Side-chain replacements in a minibinder against a Fusarium WD repeat containing protein

Target sequence: MDIAGVLDVEELEKDGIELIVTTETQKTGWKINKSPATVDDLSILRLQLTKPPVNRIDLRTPLETTVTAKNSRGVRIQDALDAIYKAYKNTPDEDLEEPYLAGFEWDSQESWTELVVHLRTTPASN

Starting binder, 64 residues: SPEALFRSLSDEEKREIMRYYLKYWKRKMAAGTLTGAEAAQWRLYRRIFFRNSPDAYQEVKREL

In silico complex, binder last:
């Protein structure tokens, strides 16, 4: 087990630990029904999804789907995108009103164990 | 549209508007009095806030 400061997501509420989502997730250029290898900058995929890093996180999409990303060394951006892609890879473009990932939102008032997935119609915010 | 109006605001005005709505919804959720129509409004506006000013939105949330 990796012990390099990776937290158990189930302990966050007890310890009062708030997550900060890595801002590179806000500008991926990625459509959720396409491979994560299609992000604008592949180097971001190795970054931790959150600070502090966690071993698991649920991801709730606006399409009412919840997926789980796991990594005992800390959930990376790649792990999150892989989990979302697995759920949406067979969804054609015409069924996705807002296909681009806009980012992830942490809100402990809603959940200590999941992030809200935000989508948009364009590949980047400027 | 509400999104077009929000985008037209200065950075300072955006923060003021976000602070107002987030305080309002926080109170309603804590009191258990958020109606279905208010919940729909909250979901719409949180999408607008995040899409257009994600960093400022999250800063304002942390302040409250």
């Amino acid at each position: 087990m990796d012990i390099a400061g990776v937290l158990d997501v189930e302990e966050l509420e007890k310890d009062g630990i708030e997550l900060i989502v890595t801002t590179e997730t806000q500008k991926t250029g990625w459509k959720i029904n396409k491979s994560p290898a299609t992000v604008d900058d592949l180097s971001i995929l190795r970054l931790q999804l959150t600070k502090p890093p966690v071993n698991r996180i649920d991801l709730r999409t606006p399409l009412e789907t919840t997926v789980t990303a796991k990594n005992s060394r800390g959930v990376r951006i790649q792990d999150a995108l892989d989990a979302i892609y697995k759920a949406y890879k067979n969804t054609p473009d015409e069924d996705l009103e807002e296909p681009y990932l806009a980012g992830f939102e942490w809100d402990s008032q809603e959940s200590w164990t999941e992030l809200v997935v935000h989508l948009r119609t364009t590949p980047a915010s400027n | 549209s509400p999104e077009a109006l929000f985008r037209s605001l200065s950075d300072e005005e955006k923060r003021e508007i976000m602070r107002y709505y987030l305080k309002y919804w926080k109170r309603k959720m804590a009191a258990g009095t958020l109606t279905g129509a208010e919940a729909a409004q909250w979901r719409l506006y949180r999408r607008i806030f995040f899409r257009n000013s994600p960093d400022a939105y999250q800063e304002v949330k942390r302040e409250l």

The target site centres on a strand running from Ala102 to Glu105, with His118 to Arg120 alongside. The target's loop residues Asp107, Gln109 and Glu110 add an acidic, polar patch, and a helix supplies Gln26.

All structures and effects here are computed rather than measured, by comparing predicted interfaces. Each mutant is compared with the parent sequence, meaning the best design so far. Residues belong to the binder unless marked as the target's.

1. Arg15→Lys + Phe50→Arg. Arg15 has no steady contact, while Phe50 rests on target residues 102 to 105 and His118. Introduced into the binder, the pair severely compromises predicted affinity. No reliable binding pose emerges, plausibly because a flexible, charged chain substitutes poorly for a flat ring.

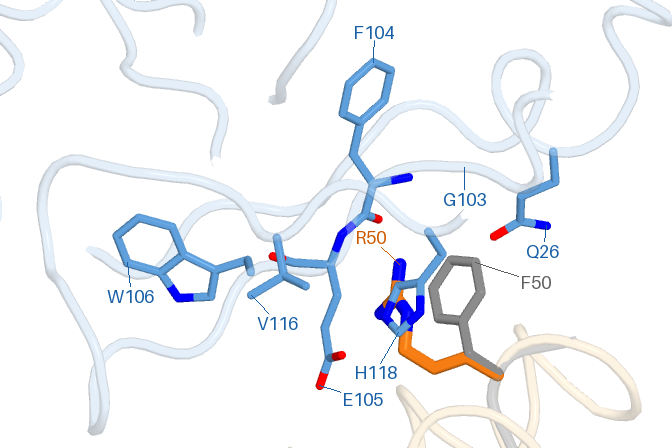
Phe50→Arg laid onto the parent's pose, with the old side chain gray, the new one orange and target residues, including Phe104, Glu105 and His118, blue. In every panel, a dashed line is a polar contact in that particular model; the discussion ignores those that don't recur across predictions.

2. Arg46→His + Arg51→Glu. Arg46 forms salt bridges with target Glu105, Asp107 and Glu110; Arg51 pairs with target Glu98 and contacts Leu119 and Arg120 there. The replacements are expected to weaken binding greatly. The binder cannot be placed confidently, probably because both discard favorable charge pairing.

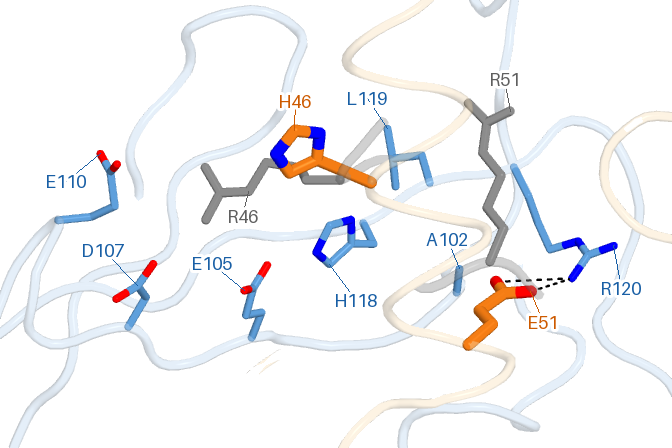
Arg46→His + Arg51→Glu, with target Glu105, Asp107, Glu110 and Arg120.

3. Pro2→Ile + Trp42→Lys + Gln58→Leu. Pro2 is off the interface, Trp42 leans on target Glu110, and Gln58 hydrogen-bonds to target Gln26. Predicted call: no real difference, so the parent sequence stays. Lys42 gains a salt bridge to target Glu110, perhaps offset by positions 55 and 58 losing their bonds to target Gln26.

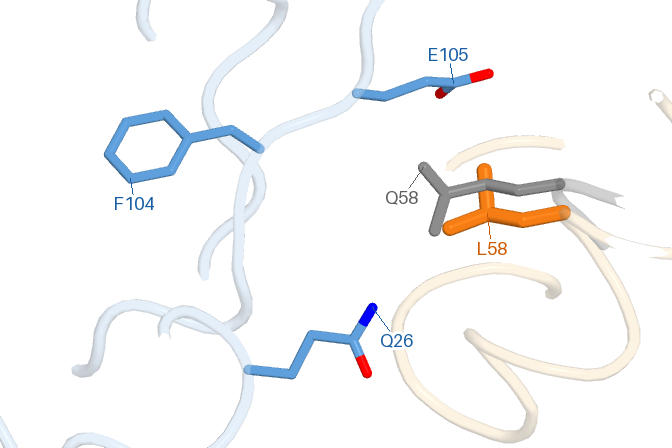
Gln58→Leu, with target Gln26, Phe104 and Glu105.

4. Phe50→Arg + Pro54→Trp. Phe50 covers the target strand, and Pro54, in helix 4, sits against target Gln26. As a result of these replacements, much of the modelled affinity is lost. The pose is uncertain, and Arg50, shared with mutant 1, is the likelier cause.

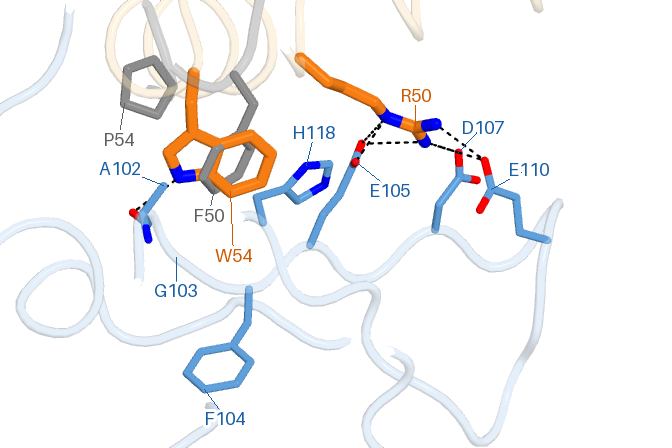
Phe50→Arg + Pro54→Trp, with target Ala102 to Glu105 and His118.

5. Arg46→Leu + Asp55→Gly + Gln58→Glu. Arg46 engages the acidic patch, and the other two hydrogen-bond to target Gln26. Together they give a predicted affinity that is badly compromised. No convincing complex forms. Leucine cannot pair with carboxylates, and glycine may also loosen helix 4.

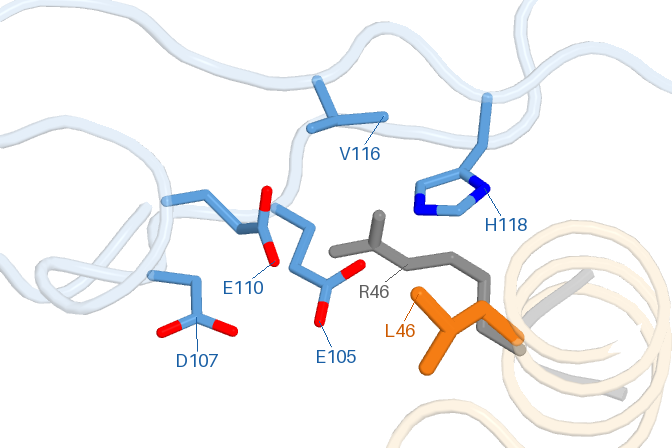
Arg46→Leu, with target Glu105, Asp107 and Glu110.

6. Arg46→Tyr + Asp55→Val + Lys61→His. Arg46 and Lys61 both pair with target Glu105 and Asp107, while Asp55 bonds to target Gln26. This mutant is expected to weaken binding sharply. It has no dependable pose, possibly because two positive charges leave the same patch.

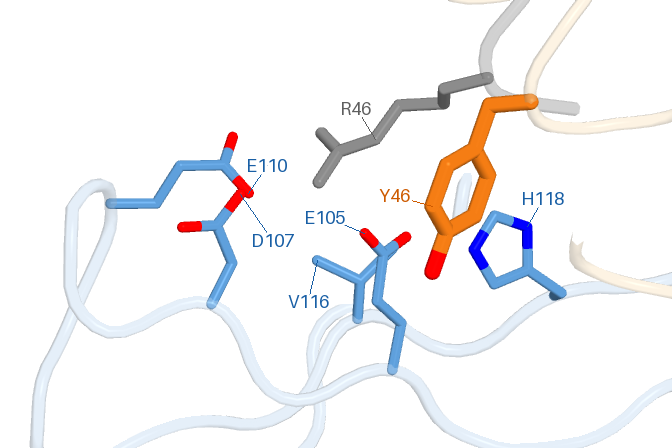
Arg46→Tyr laid onto the parent's pose, with target Glu105, Asp107 and Glu110.

7. Trp42→Lys + Pro54→Ala + Arg62→Lys. Trp42 touches target Glu110, Pro54 touches target Gln26, and Arg62 has no steady partner. Predicted call: worse. Lys42 again makes its salt bridge, but Ala54 only grazes target Gln26 and Lys62 brushes target Ile20. Lost proline packing may be the cost, although Phe50 now reaches that glutamine.

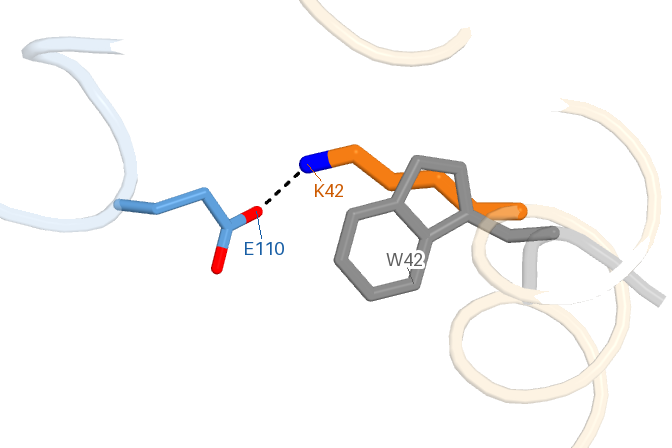
Trp42→Lys, with target Glu110.

8. Met29→Lys + Arg47→Gly + Lys61→Asn. Met29 has no steady contact, Arg47 grazes target His118, and Lys61 holds target Glu105, Asp107 and the Trp106 backbone. As a result, predicted affinity is gained, and this becomes the parent sequence. Asn61 hydrogen-bonds to target Asp107, Lys26 bonds to target Gln109, and Arg51 meets target Ala102, while the hydrogen bonds to target Gln26 disappear. Contacts at 29 and 47 are unchanged, and no single replacement clearly explains the gain.

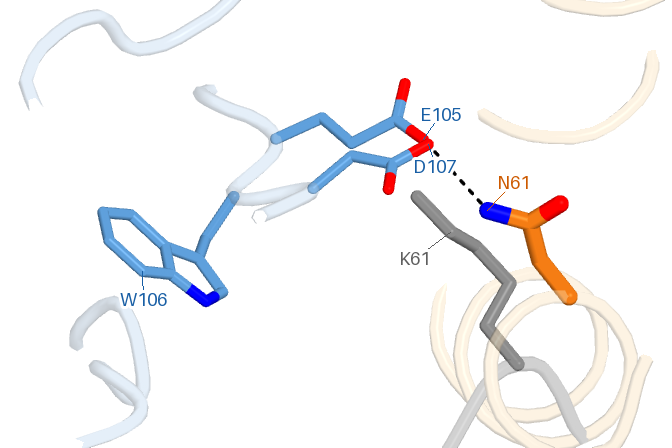
Lys61→Asn, with target Glu105, Trp106 and Asp107.

9. Lys26→Asn + Arg46→Val + Phe50→Leu. The old residues contact target Gln109, the acidic patch and the strand, respectively. Introduced together, the replacements leave computed affinity heavily compromised. No trustworthy pose remains, presumably because helix 3 gives up both charge and aromatic surface.

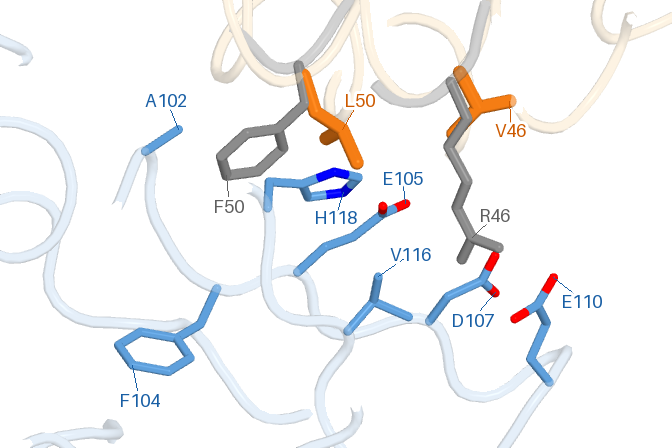
Arg46→Val + Phe50→Leu laid onto the parent's pose, with target Phe104, Glu105, Asp107 and His118.

10. Lys26→Thr + Phe50→Tyr + Asn61→Lys. Lys26 bonds to target Gln109, Phe50 lies on the strand, and Asn61 bonds to target Asp107. The set is expected to weaken binding. Tyr50 keeps the packing and bonds to the target's Phe104 backbone, but Thr26 loses its hydrogen bond. Lys61 pairs with target Glu105 and Asp107 while Arg46 loses those bridges, suggesting that the two cations compete.

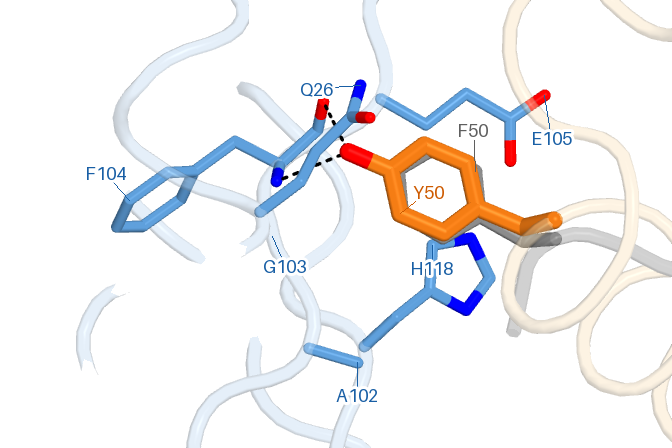
Phe50→Tyr, with target Gly103, Phe104, Glu105 and His118.

11. Arg46→Ala + Arg62→Lys + Leu64→Tyr. Arg46 holds the acidic patch and touches target His118; the others merely skim target Gln109. Predicted call: much worse. The binder finds no settled position, most likely because alanine removes the salt bridges.

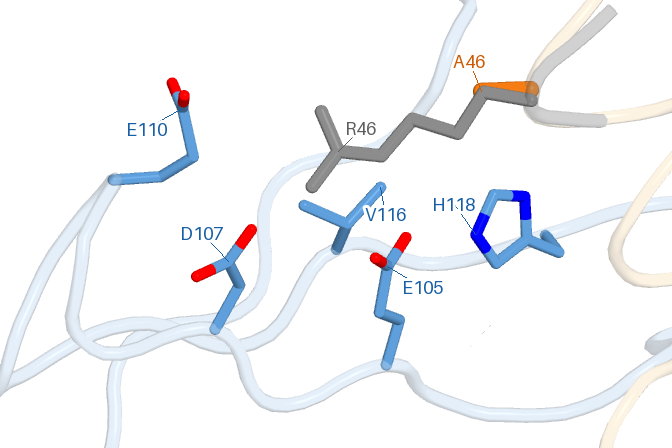
Arg46→Ala, with target Glu105, Asp107, Glu110 and His118.

12. Gln58→Leu + Asn61→Phe. Gln58 lightly touches target Gln26 and residues 104 to 106, and Asn61 bonds to target Asp107. With this pair, a large share of predicted affinity is lost. Leu58 makes little contact, and Phe61 presses on the aspartate without bonding, probably a poor match for a carboxylate. Lys26 also loses its bond, though Lys29 gains a salt bridge to target Glu110.

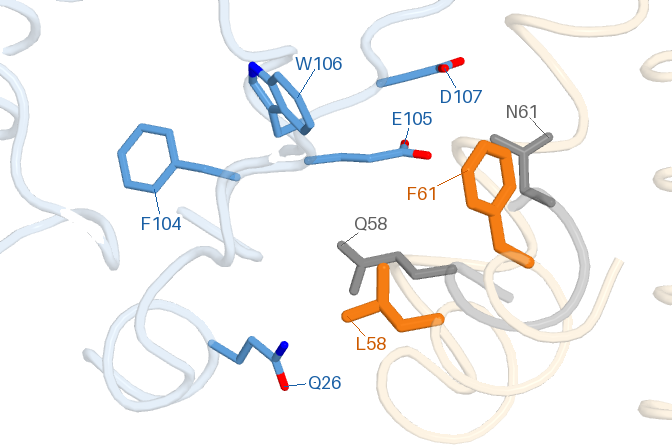
Gln58→Leu + Asn61→Phe, with target Gln26, Glu105 and Asp107.

13. Lys26→Asn + Tyr57→Leu. Lys26 bonds to target Gln109, while Tyr57 both lies against and hydrogen-bonds to target Glu105. The resulting binder's modelled affinity is strongly compromised. Both new side chains scarcely reach their partners, and Asn61 loses its bond too. Shorter reach and the missing hydroxyl are plausible causes.

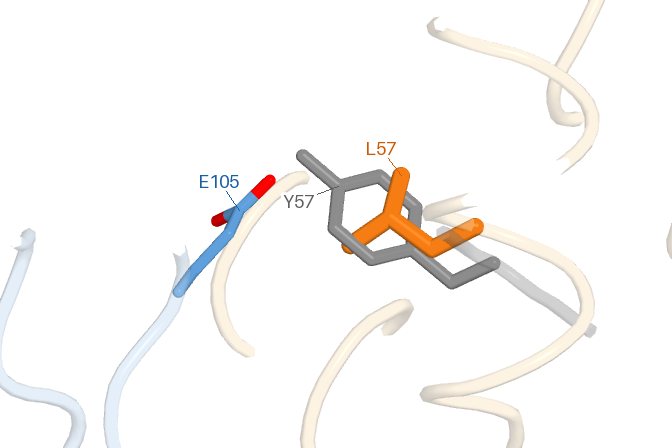
Tyr57→Leu, with target Glu105.

14. Arg46→Trp + Pro54→Gly + Asp55→Leu. Arg46 bridges the target's acids, Pro54 meets target Gln26, and Asp55 grazes target Thr23 and Gln26. These replacements are expected to weaken binding drastically. No credible pose appears, suggesting that bulk cannot stand in for charge at 46.

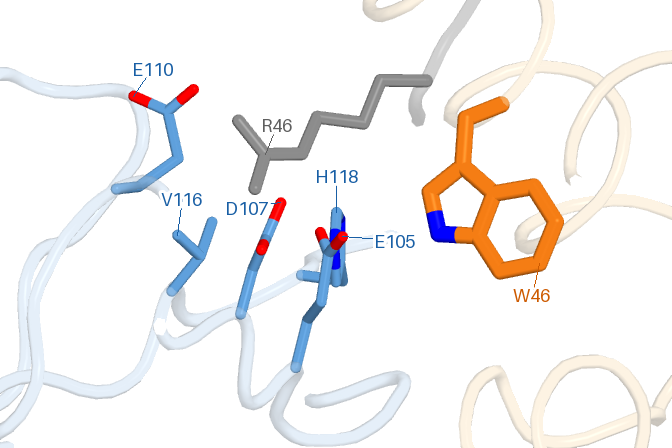
Arg46→Trp, with target Glu105, Asp107 and Glu110.

15. Trp42→Lys + Gln58→Leu. In this parent sequence, Trp42 has no steady contact and Gln58 has only glancing ones. Predicted call: better, and both are carried forward. Lys42 and Lys29 form salt bridges with target Glu110, Lys29 bonds to the target's Gln109 backbone, and Leu58 settles against target Glu105. The same pair brings no gain in mutant 3, so the benefit may depend on having Lys29, or on having no bonds to target Gln26 left to lose.

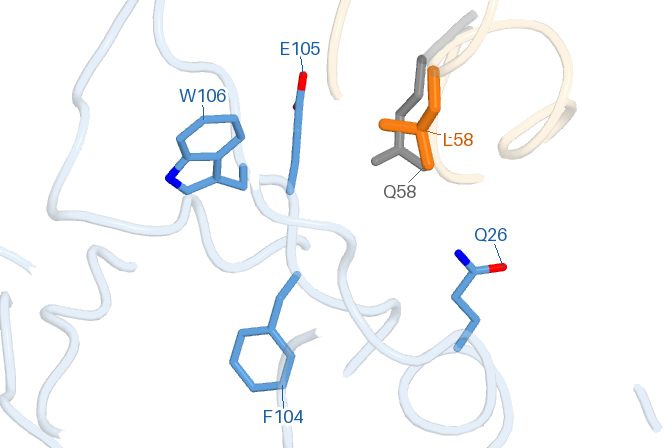
Gln58→Leu, with target Gln26, Phe104, Glu105 and Trp106.

16. Lys29→Arg + Phe50→His. Lys29 holds target Gln109 and Glu110; Phe50 spans the target's strand, Gln26 and His118. As a result of the pair, computed affinity falls steeply. Arg29 keeps the lysine's interactions, but His50 retains only target Gly103 and His118, which points to the smaller, more polar ring.

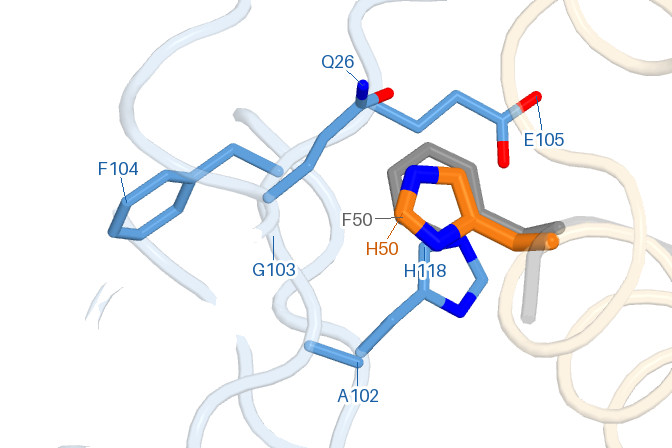
Phe50→His, with target Gln26, Ala102 to Glu105 and His118.

17. Pro54→Arg + Leu58→Gln + Leu64→Tyr. Pro54 rests on target Gln26, Leu58 on target Glu105, and Leu64 skims target Gln109. Built into the binder, these greatly compromise predicted affinity. Arg54 and Tyr64 keep similar contacts, but Gln58 has no steady partner and Phe50 leaves target Gln26. Looser packing may be responsible.

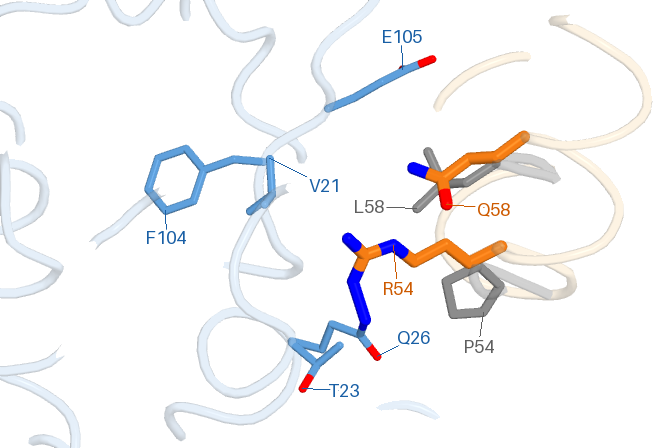
Pro54→Arg + Leu58→Gln, with target Thr23, Gln26 and Glu105.

18. Lys26→Tyr + Phe50→His. Lys26 bonds to target Gln109, and Phe50 covers the strand. The pair is expected to weaken binding severely. Unlike mutant 16, it yields no reliable pose, so losing Lys26 may compound the effect of histidine.

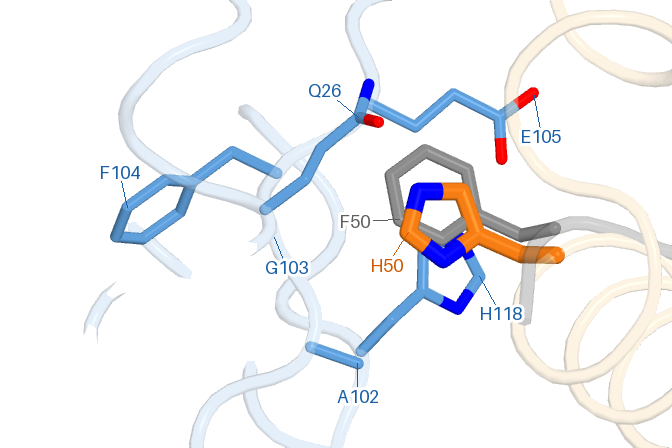
Phe50→His, with target Gln26, Gly103, Phe104 and His118.

19. Arg7→Ser + Tyr24→Met + Trp25→Phe. None of these residues in helices 1 and 2 steadily contacts the target. Predicted call: better, and all three are kept. The new residues also stay off the interface, so contacts do not explain the gain; an effect on the binder's own fold is possible.

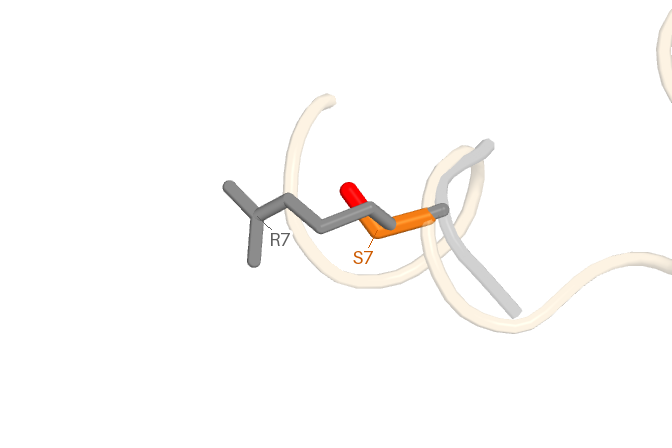
Arg7→Ser, with no target residue near enough to draw.

The best design is mutant 19, which is predicted to bind far better than the start. It carries Arg7→Ser + Tyr24→Met + Trp25→Phe + Met29→Lys + Trp42→Lys + Arg47→Gly + Gln58→Leu + Lys61→Asn.

Final sequence: SPEALFSSLSDEEKREIMRYYLKMFKRKKAAGTLTGAEAAQKRLYRGIFFRNSPDAYLEVNREL

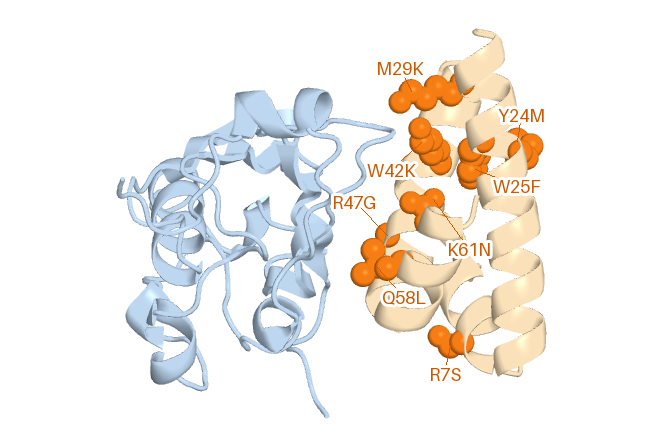
The whole final complex, with the target pale blue, the binder pale orange and side chains that differ from the start as orange spheres.

The predictions favor an interface built around helix 3, with arginine at 46 reaching target Glu105, Asp107 and Glu110, and phenylalanine at 50 covering the target's strand and His118. Every mutant that changes either fares worse, although neither is ever changed alone. Positive side chains around this core suit the target's acids: Lys29 and Lys42 pair with target Glu110, Arg43 with target Glu64, and Arg51 with target Glu98.

On the flanks, the predictions favor hydrogen bonds from Lys26 to target Gln109, Tyr57 to target Glu105 and a neutral Asn61 to target Asp107. Pro54 and Leu58 add packing, though the value of Leu58 and Lys42 appears to depend on the surrounding sequence. The predictions argue against uncharged residues at 46, charged, smaller or more polar residues at 50, and shorter side chains at 26 or 57. At 61, they disfavor a ring against the target's aspartate, or a lysine that may compete with Arg46.